The target is a YcfA family protein from Nostoc, or possibly one domain of it: MSQQDKLLDKILSGTSDTDIPFAQLWQLLYTLGFEERIRGDHRIFVKADVEEILNLQHKKGKAKSYQIKQVRAVILKYKLGSKNNVSV

The starting design is a 65-residue minibinder: FSPREIRRAAVRKLGSKTATRSWRSLARTARREGDPDTTALNRRLARLALAVYRRNPASAKPPNQ

Predicted starting complex, target first:
Amino acid sequence: MSQQDKLLDKILSGTSDTDIPFAQLWQLLYTLGFEERIRGDHRIFVKADVEEILNLQHKKGKAKSYQIKQVRAVILKYKLGSKNNVSV
Amino acid sequence: FSPREIRRAAVRKLGSKTATRSWRSLARTARREGDPDTTALNRRLARLALAVYRRNPASAKPPNQ
């Protein structure tokens, strides 16, 4: 399994929202089809078919836990991490 | 369809009326979590998104069909 697949599973399980490397989170969102814009220390992620906007800021290279909860909620709501979609 | 087309639509969303509501919701959450820098930025981006939409709705419009 790729590192991003493991990260996605970790986020979706909700078992740990701490010590998640921000660079891995950023790359996961990019792989899921999000477009990013940088505003200072914030990375802003949008996706055309996702109503929510994600405004993420790292803390010493790590994602903030409440923002991981926001990312998890969006992934679940739009089923962005579903494996059923790709295996057909 | 293509990743570039999806990205352009997502960037256009940042200046929409819908984006204003999203920024305000994000600001409320950031304030509750004790994150004042994110709160201030989200509020500023809400004001910018609304101002951009009101100033030039035609420039923010999608291309003709």

The binder's helices lie across target strands that present a nonpolar patch of I44, V46 and I53, which binder L14, W23 and L26 cover. Nearby, binder T29, E33 and D35 gather around target Y66, while the third helix meets target H42 and N55. All structures and outcomes here are computed predictions, plausible but not checked by experiment.

## T38M

Would ordering T38M give you a better binder than the starting design? Yes, a better one is predicted. In the binder's third helix, T38 rests against target H42, whereas methionine reaches target N55 and Q57. A longer, flexible side chain may settle more easily along this surface. This variant becomes the current lead.

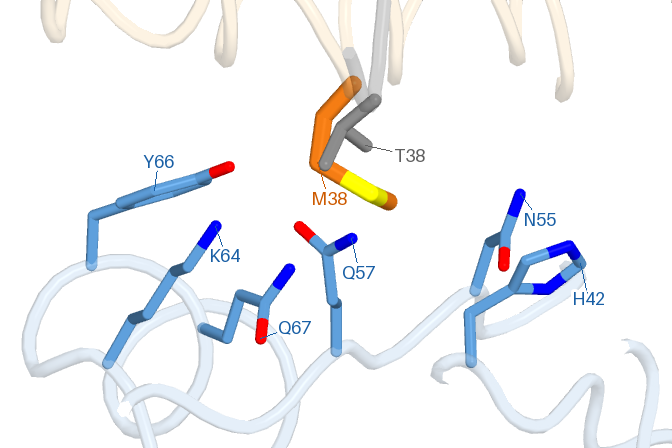
T38M, with the old side chain in gray, the new one in orange and target residues, including H42, N55 and Q57, in blue. These views use one predicted model apiece and draw its polar contacts as dashes; only those that persist from model to model count as bonds in the text.

## M38Y

Is M38Y likely to strengthen binding? No, it is predicted to weaken it greatly. Where methionine lies along target N55 and Q57, tyrosine leaves the binder without a reliable placement. A rigid aromatic ring may be too bulky here, and the current lead keeps M38.

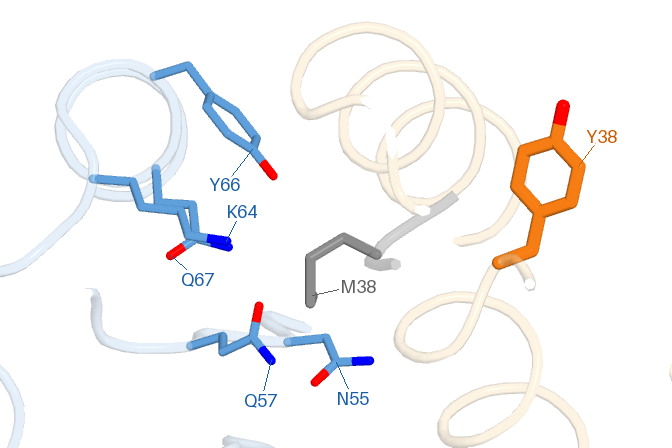
M38Y laid onto the earlier design's pose, near target N55, Q57 and Y66.

## E5W

Does E5W weaken or strengthen binding to the target? Neither, as predicted binding holds steady. E5, in the binder's first helix, has no lasting target contact, while tryptophan meets target I44 and the binder shifts. An added nonpolar contact is thus no guarantee of a gain, and E5 stays.

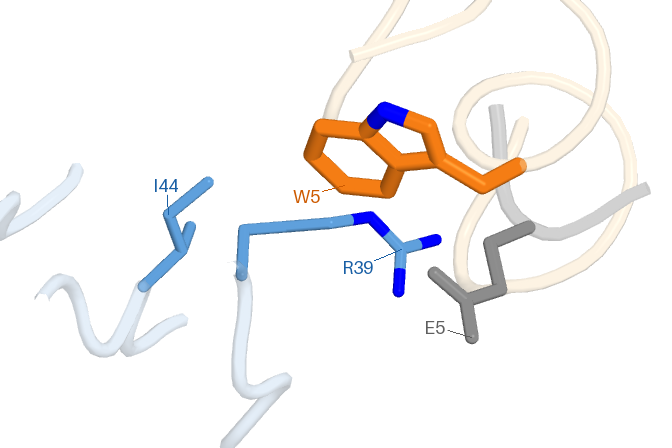
E5W near target R39 and I44, with the old binder laid onto the new pose.

## T29M and M38Q

Would T29M with M38Q strengthen how the binder grips the target? No, the modelled grip is far weaker. In the current lead, T29 on the second helix touches target Y66, and M38 touches target N55 and Q57. The variant cannot be placed with confidence, and either substitution could be responsible. Neither is kept.

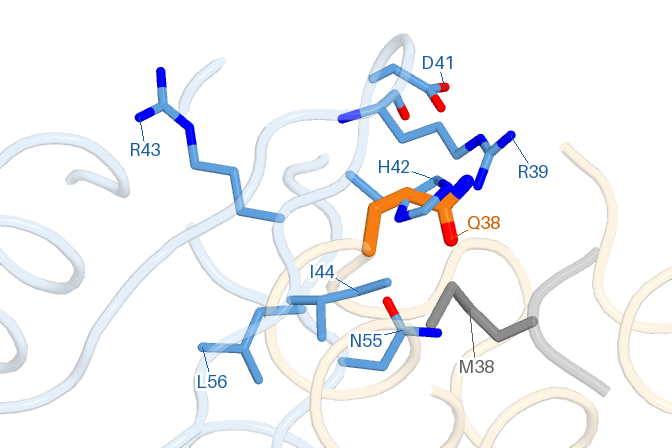
M38Q laid onto the earlier design's pose, with target residues including H42, N55 and L56.

## F1Q and A30V

What are F1Q and A30V together likely to do to binding? They are expected to diminish it sharply. F1, at the binder's tip, lies against target R37, R39 and I44, and A30 on the second helix sits against target Y66. No dependable pose emerges for the variant, which is dropped. Branched valine might crowd the tyrosine, though this pair cannot separate that from the loss of phenylalanine.

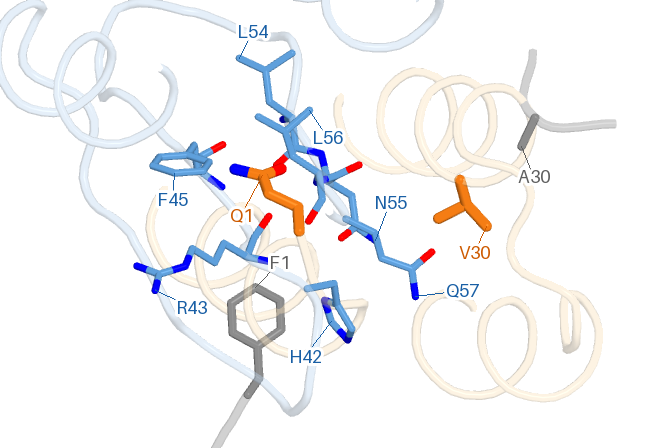
F1Q and A30V laid onto the earlier design's pose, with target residues including H42, F45 and N55.

## L41T

Is L41T an upgrade over the current lead for binding? No, the prediction is a sideways move. Both side chains contact target H42 from the third helix, suggesting that a smaller, more polar residue can do this job. Elsewhere, binder S22 loses its hydrogen bond to the backbone of target E51. The current lead retains L41.

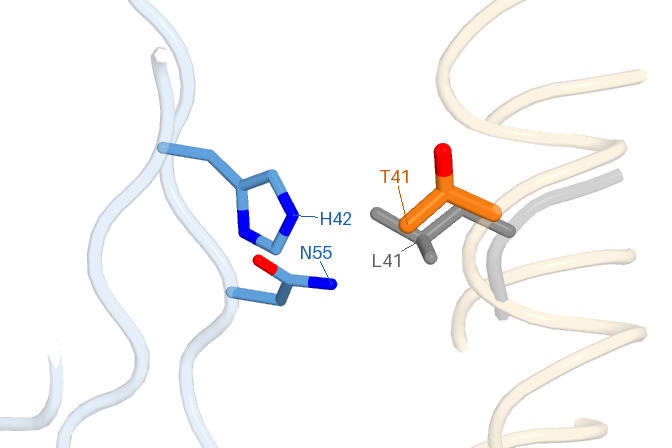
L41T beside target H42 and N55.

## A19I and S22M

Would ordering A19I with S22M give you a better binder than you have now? No, a far worse one is predicted. On the second helix, A19 grazes target I53, while S22 rests on it and hydrogen-bonds to the backbone of target E51. With both enlarged, the binder finds no convincing position, perhaps because the helix runs too close to the target for the combined bulk. Both substitutions are set aside.

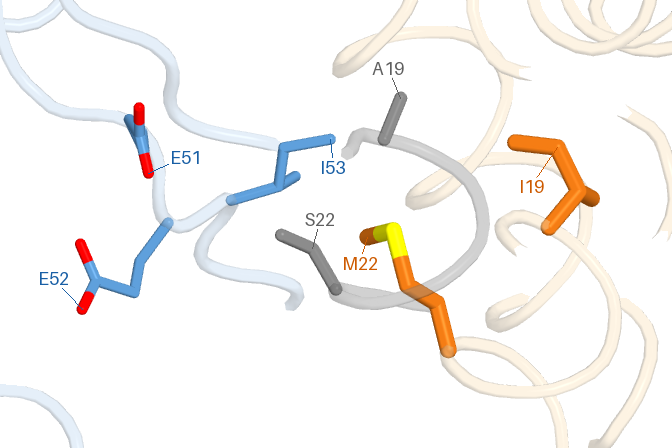
S22M and A19I laid onto the earlier design's pose, beside target E51, E52 and I53.

## W23T

Is W23T likely to strengthen binding? No, the model points to much weaker binding. From the second helix, W23 spans target I44, I53 and N55, and with threonine there the pose becomes uncertain. So small a side chain probably cannot cover the nonpolar patch as the broad indole ring does. W23 stays.

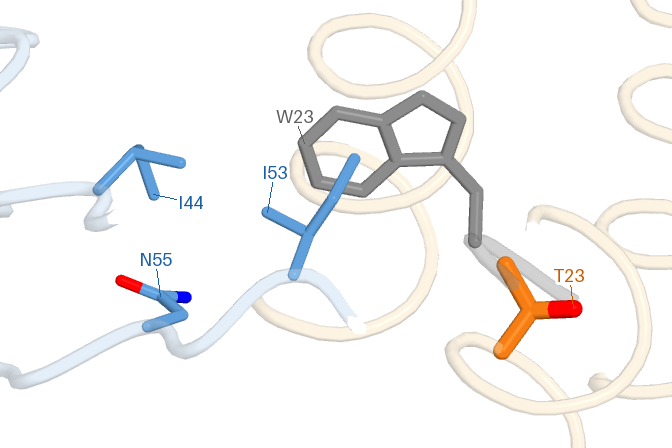
W23T with target I44, I53 and N55.

## E33V

Does E33V weaken or strengthen binding to the target? It weakens predicted binding severely. E33, on the second helix, lies against target Y66, and the valine variant has no trustworthy pose. Glutamate's methylene groups may reach along the ring in a way that short, branched valine cannot, and valine also suits helices less well. The current lead keeps E33.

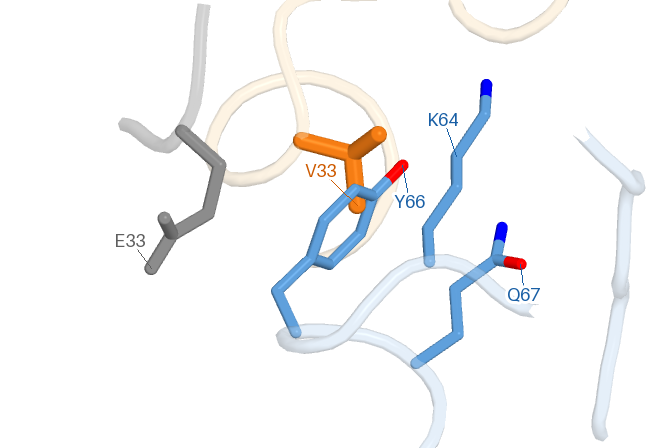
E33V laid onto the earlier design's pose, near target K64, Y66 and Q67.

## F1Q and T18Y

Would F1Q with T18Y strengthen the binder's grip? No, computed binding stays roughly where it was. Glutamine gives up F1's contacts with target R37, R39 and I44. On the second helix, tyrosine only brushes target E51, which T18 meets more fully. Neither is carried forward, but tolerance of F1Q here makes A30V the likelier cause of the earlier drop.

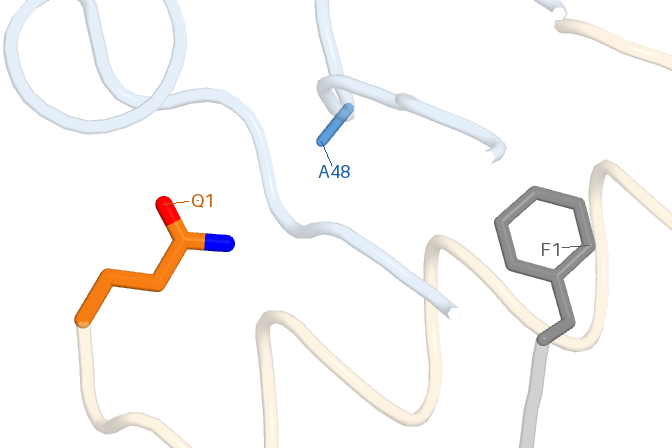
F1Q with target A48, the old binder laid onto the new pose.

## F1N and T20I

What are F1N and T20I likely to do to binding? They are predicted to enhance it. Asparagine loses F1's contacts with target R37, R39 and I44, and position 20 on the second helix has no steady target partner before or after. Binder S22 also loses its hydrogen bond to the backbone of target E51. The contacts do not explain the gain, and neither substitution can be credited alone. Both join T38M in the current lead.

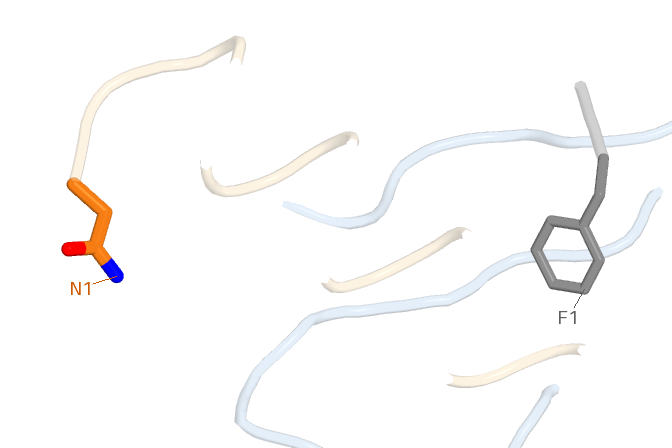
F1N, with the old binder laid onto the new pose and no target residue close enough to draw.

## A30M

Is A30M an upgrade over the current lead? No, it is a large downgrade in modelled binding. Binder A30 now only skims target Y66, yet methionine there leaves no reliable pose. Together with the variant carrying A30V, this suggests there is little room beside the tyrosine. Alanine stays.

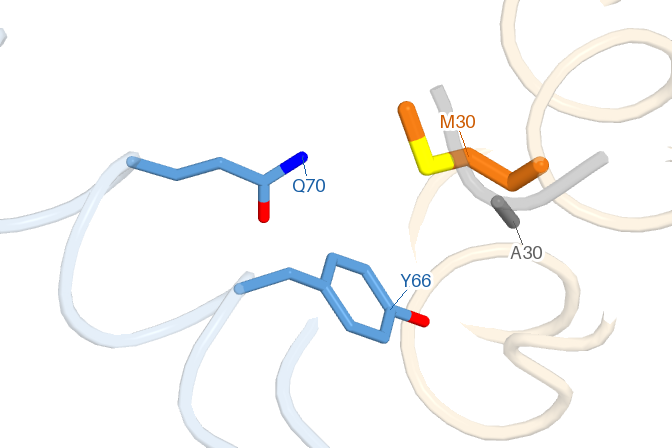
A30M laid onto the earlier design's pose, near target Y66 and Q70.

## R7Q and S22N

Would ordering R7Q with S22N give you a better binder? No, an equivalent one is expected. On the first helix, glutamine still touches target E35 but loses arginine's salt bridge to it. Binder N22 keeps serine's contact with target I53, adds E52, and hydrogen-bonds to the backbone of E51 and I53. Gain and loss may cancel, or both may matter little. The current lead is unchanged.

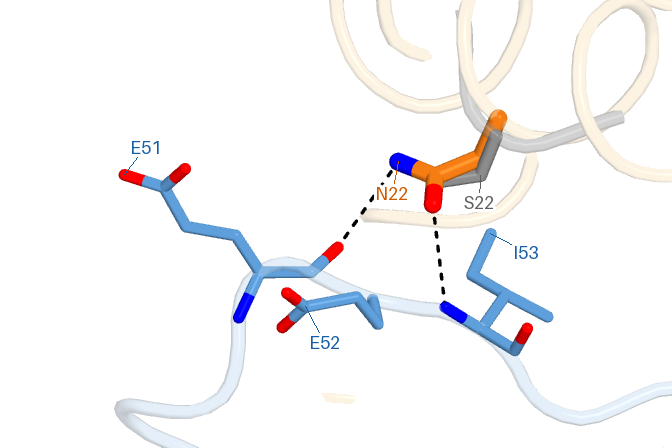
S22N beside target E51, E52 and I53.

## R7M

Is R7M likely to strengthen binding? Yes, and the predicted gain is large. Binder R7 forms a salt bridge with target E35, whereas methionine makes no lasting target contact. The binder shifts, and its N1 now meets target R37 and hydrogen-bonds to the backbone of target I38 through both its own backbone and its side chain. Meanwhile, binder K13 loses its hydrogen bond to the backbone of target V50, and binder W23 leaves target I44 and N55.

The benefit therefore seems to come from the rearranged interface, which shows how a substitution can act far from its own position. R7M enters the current lead.

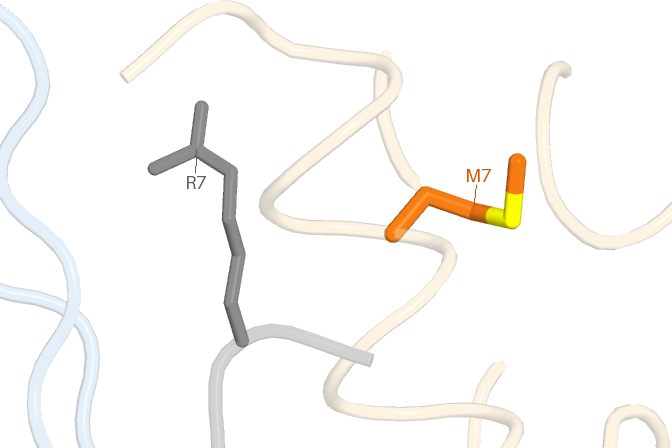
R7M, with the old binder laid onto the new pose and no target residue near enough to show.

## M38S

Does M38S weaken or strengthen binding to the target? Neither, according to the prediction. Binder M38 now lies against target H42, N55 and L56, while serine makes only glancing contact with target H42, Q57, K64, Y66 and Q67. Binder N42 gains packing against target N55, and binder S22 moves its hydrogen bond from the backbone of target I53 to that of E51. Binder D37 loses its hydrogen bond to target H42 but also escapes the like charge of target D41. These adjustments may offset the smaller side chain. M38 is retained.

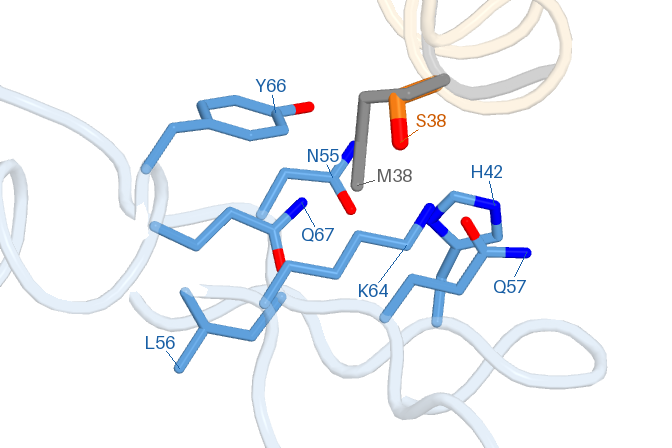
M38S among target residues including H42, N55, L56 and Q57.

## S22N and D37Y

Would S22N with D37Y strengthen how the binder grips the target? No, the computed grip is much weaker. Binder N22 trades serine's hydrogen bond to the backbone of target I53 for one to that of E51, and adds contact with E52. On the third helix, tyrosine removes a negative charge near target D41 and rests against target H42, but gives up D37's hydrogen bonds to H42 and Q57. Binder M38 also loses touch with target L56. Since S22N is tolerated alongside R7Q, D37Y is the likelier cause, although that comparison predates the shift in pose. Neither is kept.

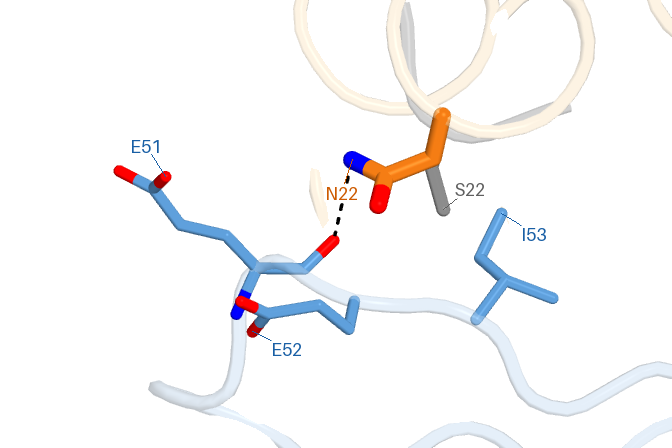
S22N next to target E51, E52 and I53.

## The final design

The best design carries F1N, R7M, T20I and T38M, and is predicted to bind far better than the start, with a confidently modelled interface: NSPREIMRAAVRKLGSKTAIRSWRSLARTARREGDPDMTALNRRLARLALAVYRRNPASAKPPNQ

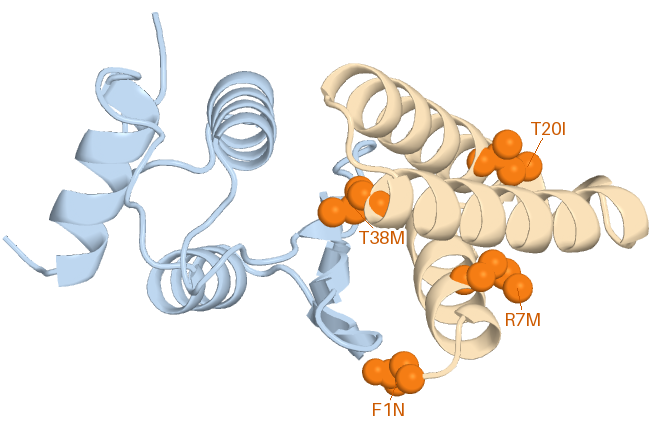
The whole final complex, with the target in pale blue, the binder in pale orange and the side chains that differ from the start as orange spheres.

## What this target wants

The predictions favor nonpolar cover for target V46 and I53, supplied by binder L14, W23 and L26, with a large side chain at 23. Around target Y66, they favor keeping binder T29, a small A30 and a long E33, alongside D35, which hydrogen-bonds to the tyrosine and forms a salt bridge with target K64.

On the third helix, the favored design uses polar D37 to hydrogen-bond with target H42 and Q57, and N42 with target N55. Methionine suits binder position 38, though serine does about as well in the final background. At binder position 7, methionine is preferred to arginine, in a pose where N1 bonds to the backbone of target I38 and binder K13 pairs with target E35.

The substitutions to avoid on this evidence are W23T, A30M, E33V and M38Y. The pairs A19I with S22M, T29M with M38Q, F1Q with A30V, and S22N with D37Y are also disfavored, though their members are not tested alone. Above all, the predictions caution against adding bulk where the binder already sits close to target I53 and Y66.